Interviewer: The target is a metalloregulator ArsR/SmtB family transcription factor from Bacillota.

Target sequence: MELIQMLKALGDDTRLRIINILSHGDLCVCEIEVVLGISQSNASRHLNKLMNAKLVTYYKEAKYVYYKINEETINKHNFLKEIIEKELCNIDNLNNDYENLKKFKNDGMCCESIEKYKNNKTTQDKENSQ

Starting nanobody, numbered sequentially along the chain: QVQLVESGGGLVQAGGSLRLSCAASGSNFSIARMGWYRQAPGKQRELVAAISLLGALDYADSVKGRFTLSRDNAKNTVYLQMNSLKPEDTAVYYCNVEARRAYWGQGTQVTVSS

Predicted complex (target, then binder):
Amino acid sequence: MELIQMLKALGDDTRLRIINILSHGDLCVCEIEVVLGISQSNASRHLNKLMNAKLVTYYKEAKYVYYKINEETINKHNFLKEIIEKELCNIDNLNNDYENLKKFKNDGMCCESIEKYKNNKTTQDKENSQ
Amino acid sequence: QVQLVESGGGLVQAGGSLRLSCAASGSNFSIARMGWYRQAPGKQRELVAAISLLGALDYADSVKGRFTLSRDNAKNTVYLQMNSLKPEDTAVYYCNVEARRAYWGQGTQVTVSS
Repeated sequence: MELIQMLKALGDDTRLRIINILSHGDLCVCEIEVVLGISQSNASRHLNKLMNAKLVTYYKEAKYVYYKINEETINKHNFLKEIIEKELCNIDNLNNDYENLKKFKNDGMCCESIEKYKNNKTTQDKENSQ
Repeated sequence: QVQLVESGGGLVQAGGSLRLSCAASGSNFSIARMGWYRQAPGKQRELVAAISLLGALDYADSVKGRFTLSRDNAKNTVYLQMNSLKPEDTAVYYCNVEARRAYWGQGTQVTVSS
């Protein structure tokens, strides 16, 4: 049953954090990793669960996959609108995630800049291992 | 990229009305938030009204009950209906669009004479 799948998908701290930041704009998995401070495998696993519940969808642009709120699904279900619009903003750690997202965007960071940073850090970590 | 087309504004008598519009166009990305900020001379830019992706509205206290923000989803256009205008509403009004990045319009002058 589609409703049960949606409720099960929303019953997780990390998935609510992902839904919250995606409600403020489309992000690639690398951006979700940085803003939430979670691993790529963790983010991808939760994104898959959200996509299976049709709460999140994606598109490709250039070489990146961007994730977005599935507006069609949310618009069909008033309780989803209530959760995303009115309930999440009352939760302190989700508001902290939004503040981090705002700083991230204000710094001009993007999927490409994160990819370059990760590549540079990996090389430096190998060089500095002692 | 997001392209913004602002219209409206001008000079109006106190108690009058104006309607601002801002149309956003671009590729397949979501527009998470659209709205208006204003800046009077010597003051900081302040929120006037905004509407979220799912339709949640946020109004500055100073404009509640006088200004109405609406969104045409098919056109990605927001309209700010400004009624009962006061001289204190005089400012440059900026369209703001939050997508993958923040985008700002060039600004439109609203002048309310007493």

Designer: Every structure and binding change here is predicted by computation rather than measured.

Interviewer: The first trial is L to Q at position 53, in the binder's CDR2, where leucine rests against the target's E71. Would binding suffer?

Designer: No, it is predicted to hold steady. Glutamine still lies against E71 and adds a hydrogen bond to it, while the binder's R101 gains one to the backbone of the target's G108. These bonds may merely replace bonds to water. The starting design remains the reference, the best so far.

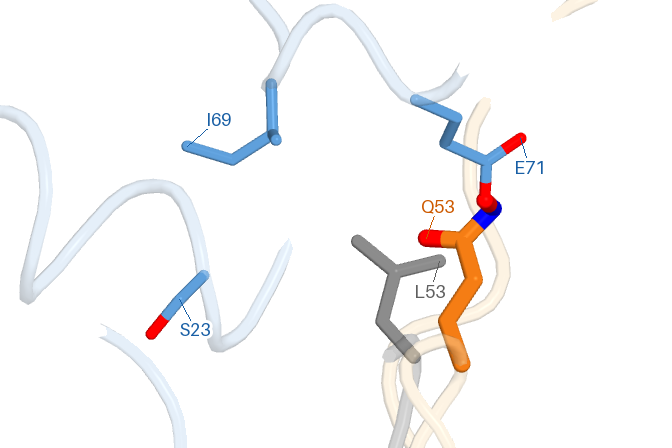
L to Q at position 53, with the old side chain gray, the new one orange, and target residues S23, I69 and E71 blue. The close-ups each come from a single predicted structure, whose polar contacts are dashed; a bond that most other predictions lack is treated as absent in the text.

Interviewer: The binder's R33, in CDR1, has no stable contact with the target. Would ordering R to W at position 33 give me a better binder?

Designer: No, a far worse one is predicted, with no reliable bound arrangement. Perhaps this interface cannot accommodate the bulky ring, but the contacts don't explain the loss. R33 stays.

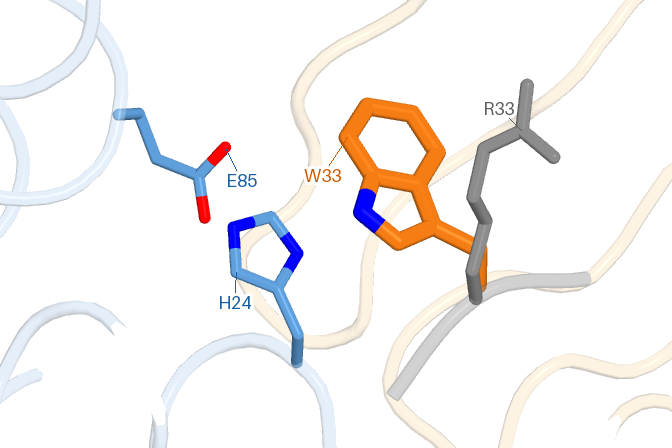
R to W at position 33, with target residues H24 and E85.

Interviewer: Also in CDR1, N28 leans on the target's Y59. In which direction does N to G at position 28 push binding?

Designer: Nowhere; predicted binding stays put, as does the reference. Glycine only grazes the target's Y59 and K68, and the binder's G55 loses its backbone hydrogen bond to the target's E85. Neither that bond nor the asparagine side chain seems essential.

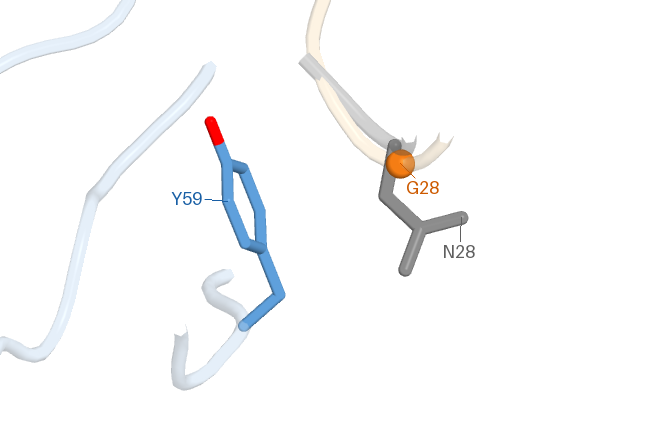
N to G at position 28, with target residue Y59.

Interviewer: In CDR2, L54 nestles against the target's I74, I84 and E85. Would L to Q at position 54 hurt binding?

Designer: Yes, predicted binding suffers badly, and the nanobody cannot be placed with confidence. A polar amide is probably a poor partner for those hydrophobic isoleucines, so leucine stays.

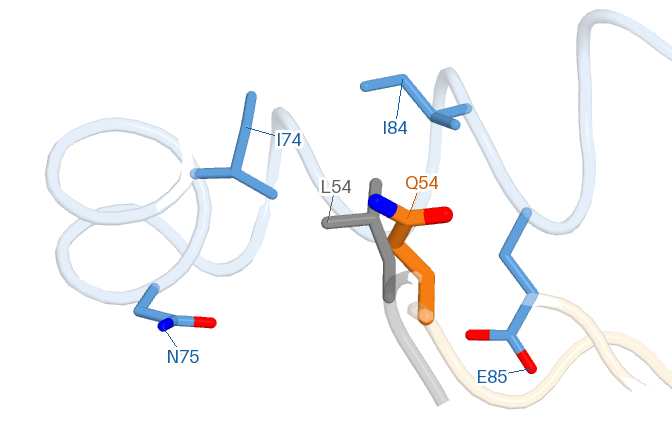
L to Q at position 54, with target residues I74, N75, I84 and E85.

Interviewer: In CDR3, R100 lies against the target's D26 and Y66 and forms a salt bridge with its E61. Would V make a better binder, with R to V at position 100?

Designer: No, the prediction is for a much worse one, without a dependable complex. Valine is short and uncharged, so it probably forfeits both the reach and the charge pairing that suit this acidic patch.

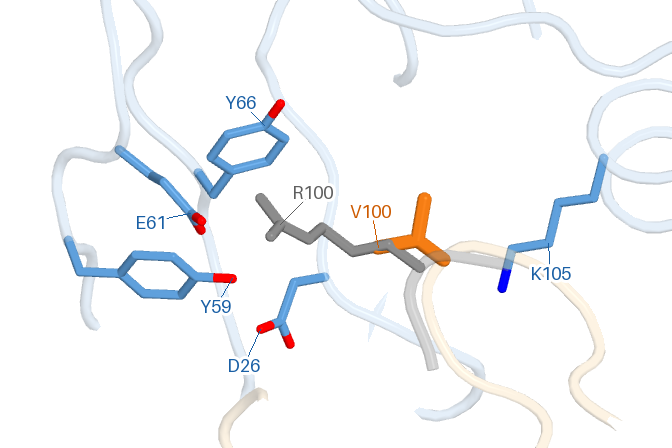
R to V at position 100, overlaid on the earlier pose, with target residues D26, E61 and Y66.

Interviewer: Which way does R to N at position 100 move binding, with a polar residue replacing that same salt-bridging arginine?

Designer: Sharply downward in the prediction, leaving the placement uncertain. Polarity alone seems insufficient, since asparagine also lacks arginine's length and charge. The reference keeps R100.

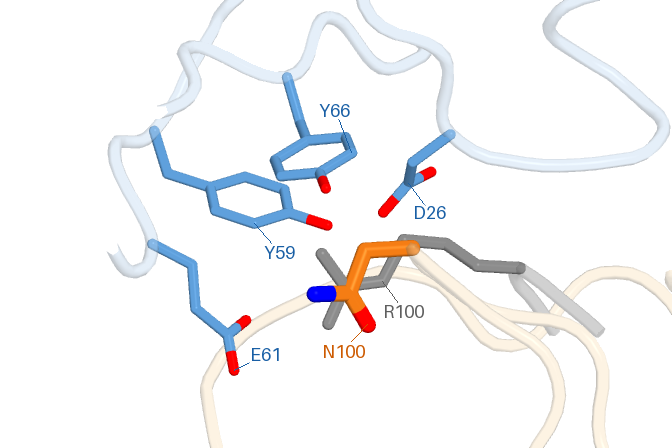
R to N at position 100, with target residues D26, Y59, E61 and Y66.

Interviewer: Take L to K at position 54, replacing the leucine beside the target's I74, I84 and E85. Would binding suffer?

Designer: Yes, a severe loss is predicted, and no convincing fit emerges. Lysine could in principle pair with E85, but burying its charge beside the isoleucines probably costs too much. As with glutamine, this suggests a need for hydrophobicity. The reference is unchanged.

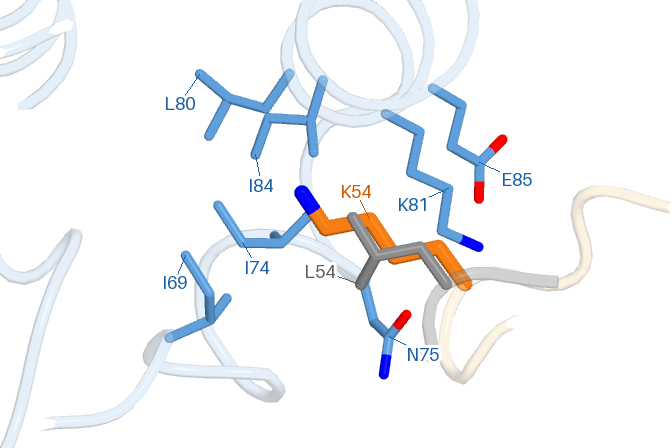
L to K at position 54, overlaid on the earlier pose, with target residues I74, K81, I84 and E85.

Interviewer: Would I get a better binder by ordering N to G at position 28 together with L to F at position 54? The old residues touch the target's Y59 and its I74, I84 and E85 patch, respectively.

Designer: Yes, a better binder is predicted, and it becomes the reference. G28 just brushes Y59, and the binder's G55 again loses its bond to E85. F54 keeps I74 and E85, leaves I84, and reaches the target's I69 and E71.

Since the glycine mutation alone is neutral, phenylalanine probably drives the gain, at least alongside G28. Its broad ring can cover more surface while remaining nonpolar.

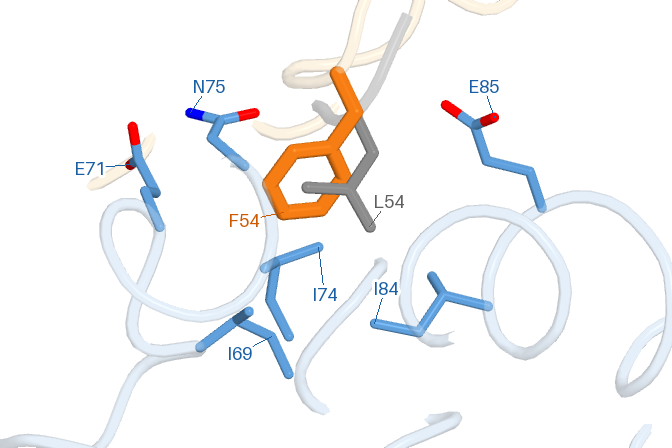
L to F at position 54, with target residues I69, E71, I74, I84 and E85.

Interviewer: In this reference, R100 still meets the target's D26, E61 and Y66. Where does R to Y at position 100 take binding?

Designer: Far downward, by prediction, with no trustworthy pose. Tyrosine offers size and a hydrogen-bonding group, but apparently neither replaces a positive charge facing E61.

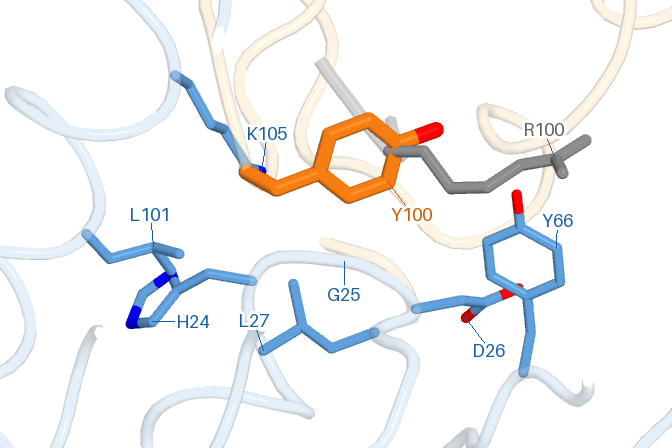
R to Y at position 100, overlaid on the earlier pose, with target residues H24, D26, Y66 and K105.

Interviewer: If that arginine and its salt bridge give way instead through R to I at position 100, does binding suffer?

Designer: Yes, modelled binding falls steeply, and the bound position is unresolved. A branched hydrocarbon probably has little to offer the target's acidic D26 and E61. Neither mutation is kept.

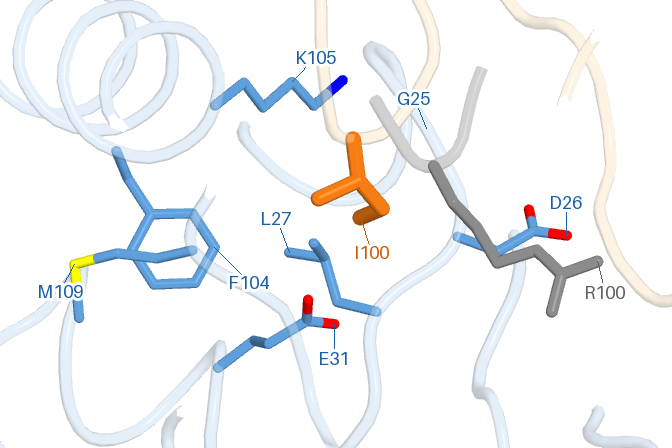
R to I at position 100, overlaid on the earlier pose, with target residues G25, D26, L27 and K105.

Interviewer: In CDR2, L53 touches the target's E71, and A56 its E85. Would L to H at position 53 plus A to R at position 56 improve on what I have?

Designer: No, the pair is expected to bind far worse and is dropped. There is no credible complex to inspect. Arginine may be too large for alanine's place despite the nearby acid, or histidine may fit poorly; this trial cannot separate them.

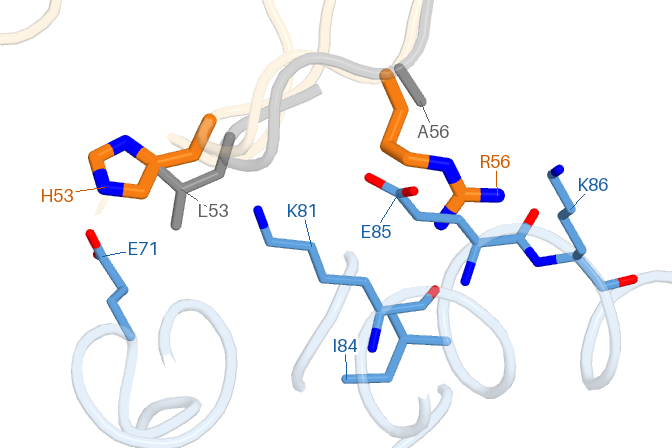
L to H at position 53 and A to R at position 56, overlaid on the earlier pose, with target residues E71, K81 and E85.

Interviewer: The binder's R33 still lacks a steady partner. With G28 and F54 present, in which direction does R to W at position 33 push binding?

Designer: Upward in the prediction, making this the new reference. W33 settles against the target's H24, and the binder's E98 gains hydrogen bonds to the target's H24 and Y98. Tryptophan's flat face plausibly suits the histidine ring and may help position CDR3. The same mutation does very badly in the starting design, so its value depends on the rest of the binder.

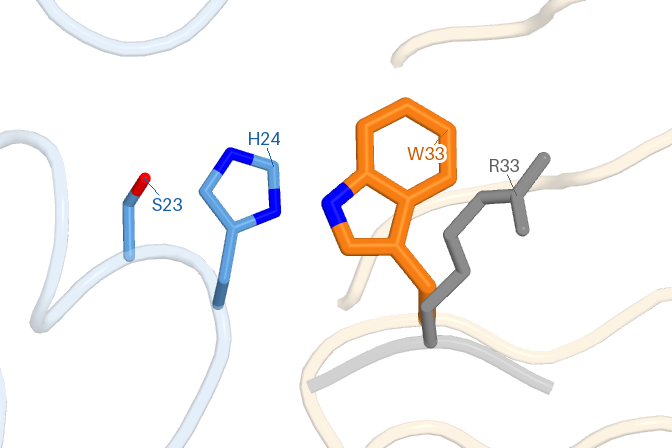
R to W at position 33, with target residues S23 and H24.

Interviewer: In CDR1, S30 hydrogen-bonds to the target's D26 through both backbone and side chain, while CDR3's R100 bridges to its E61. Would S to T at position 30 with R to N at position 100 harm binding?

Designer: Yes, predicted binding drops greatly, no clear pose remains, and the reference stands. The asparagine mutation is very damaging alone in the starting design and could account for this, so threonine's effect is unknown.

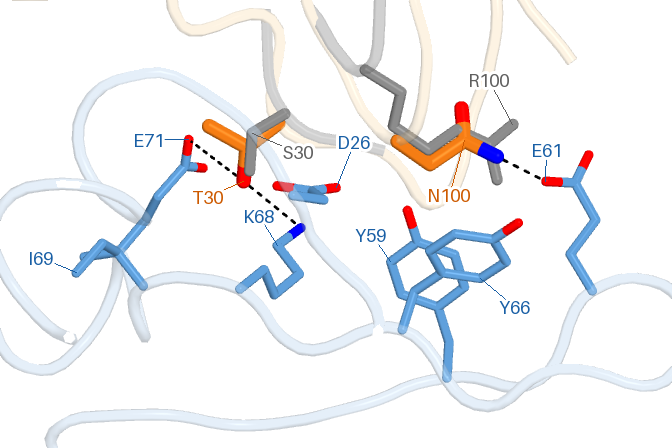
S to T at position 30 and R to N at position 100, with target residues D26, Y59, E61 and Y66.

Interviewer: The binder's F54 now touches the target's I69, E71, I74, N75 and E85. Would ordering F to L at position 54 get me a better binder?

Designer: No, a much worse one is predicted, with no secure placement, so F54 stays. Leucine probably fills this patch less well. Both designs pairing W33 with L54 fare very badly, suggesting that the tryptophan needs phenylalanine to anchor the interface.

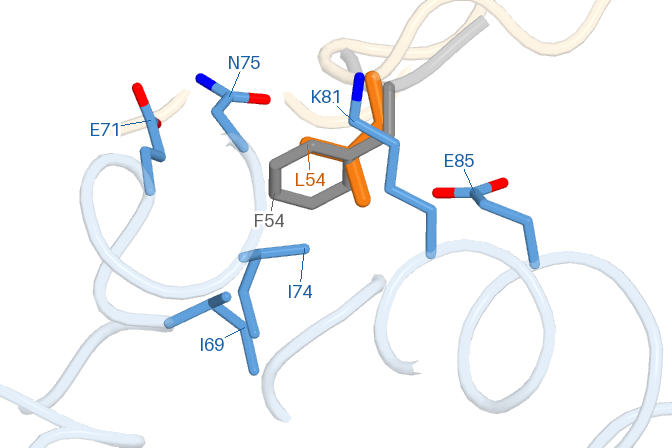
F to L at position 54, with target residues I69, E71, I74, N75, K81 and E85.

Interviewer: The binder's G28 only skims the target's Y59 and K68. Which way does G to N at position 28 send binding?

Designer: Downward, according to the prediction, so G28 stays. The restored asparagine finds no lasting target contact. Glycine may allow a loop shape that matters once W33 and F54 are present, though the contacts alone don't establish why.

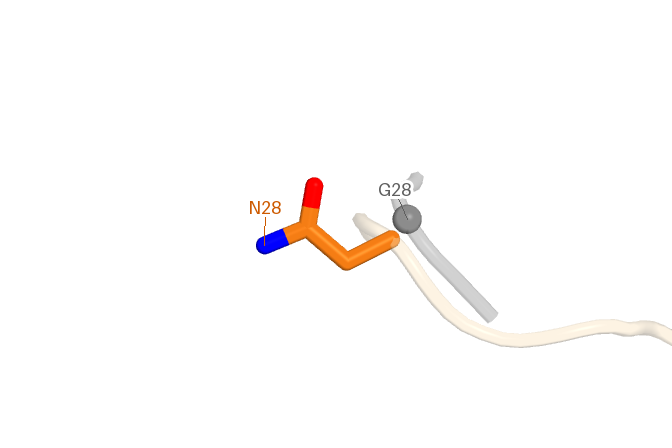
G to N at position 28, with no target residue close enough to be drawn.

Interviewer: In CDR2, S52 hydrogen-bonds to the target's E85. Would binding suffer with S to I at position 52?

Designer: Yes, the computed loss is large, and the nanobody has no well-defined seat. Isoleucine removes the hydroxyl and adds nonpolar bulk beside a charged group, either of which could be responsible. Serine is retained.

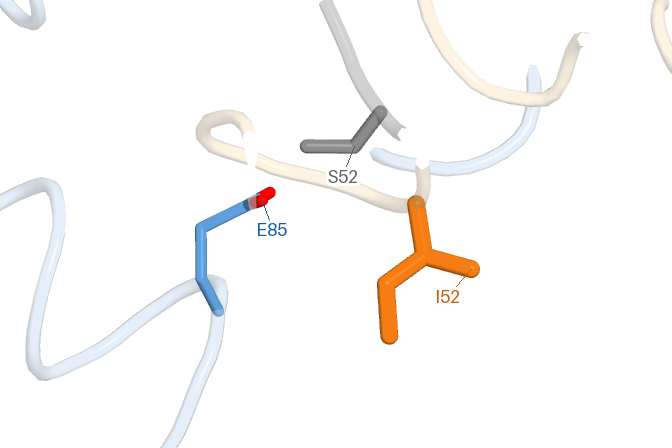
S to I at position 52, overlaid on the earlier pose, with target residue E85.

Interviewer: In CDR1, F29 lightly touches the target's D26 and Y59, while the binder's R100 has its usual partners, D26, E61 and Y66. Would F to L at position 29 plus R to I at position 100 make a better binder?

Designer: No, it is predicted to be far worse, with no reliable pose, and is set aside. Losing the arginine is probably enough, as the isoleucine mutation alone suggests. L29 doesn't rescue it, but its own effect remains unclear.

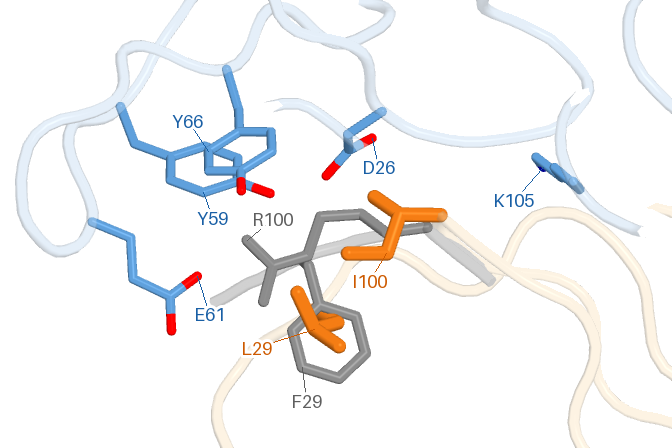
F to L at position 29 and R to I at position 100, overlaid on the earlier pose, with target residues D26, Y59, E61 and Y66.

Interviewer: The binder's L53 still rests on the target's E71. In the present reference, in which direction does L to Q at position 53 push binding?

Designer: Upward, the prediction says, and the mutation is kept, although it is neutral in the starting design. Q53 lies against E71, this time without a hydrogen bond. An amide may suit that acidic neighbour better than leucine does, but the contacts don't explain the gain.

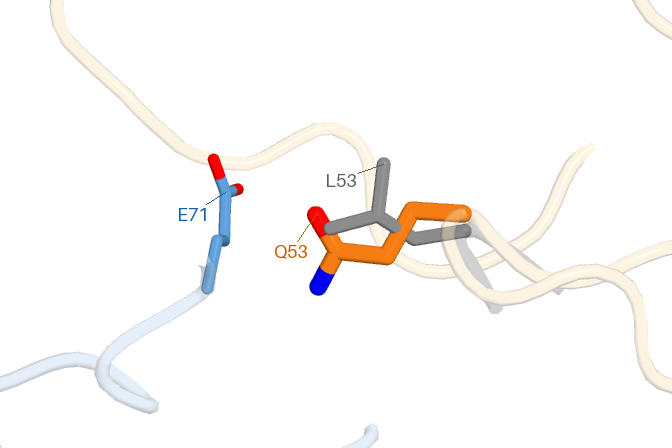
L to Q at position 53, with target residue E71.

Interviewer: Which design comes out best overall?

Designer: The one carrying N to G at position 28, R to W at position 33, L to Q at position 53 and L to F at position 54. It has a confidently modelled interface and is predicted to bind far better than the start.

Final sequence: QVQLVESGGGLVQAGGSLRLSCAASGSGFSIAWMGWYRQAPGKQRELVAAISQFGALDYADSVKGRFTLSRDNAKNTVYLQMNSLKPEDTAVYYCNVEARRAYWGQGTQVTVSS

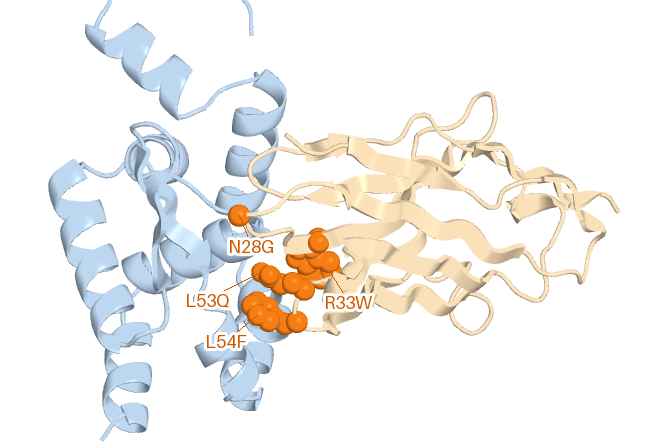
The whole final complex, with the target pale blue, the binder pale orange, and side chains that differ from the start as orange spheres.

Interviewer: What does this target want from a binder?

Designer: The predictions favor a hydrophobic ring at binder position 54, where phenylalanine ends up against the target's I69, E71, I74, N75, K81 and E85. They also favor a long, positive side chain at 100, where arginine pairs with the target's E61 and lies against its D26 and Y66.

With those anchors in place, they favor tryptophan at 33 against the target's H24, glycine at 28, and glutamine at 53 beside the target's E71. Hydrogen bonds complete the modelled interface, running from binder to target: S30 to D26, S52 and the A56 backbone to E85, E98 to H24 and Y98, and the A99 backbone to K105. Of those binder residues, only S52 is mutated alone, and the result favors its small, polar side chain.

The predictions argue against glutamine or lysine at 54, isoleucine at 52, and valine, asparagine, tyrosine or isoleucine at 100. They also disfavor combining H53 with R56, or introducing W33 while position 54 is still leucine.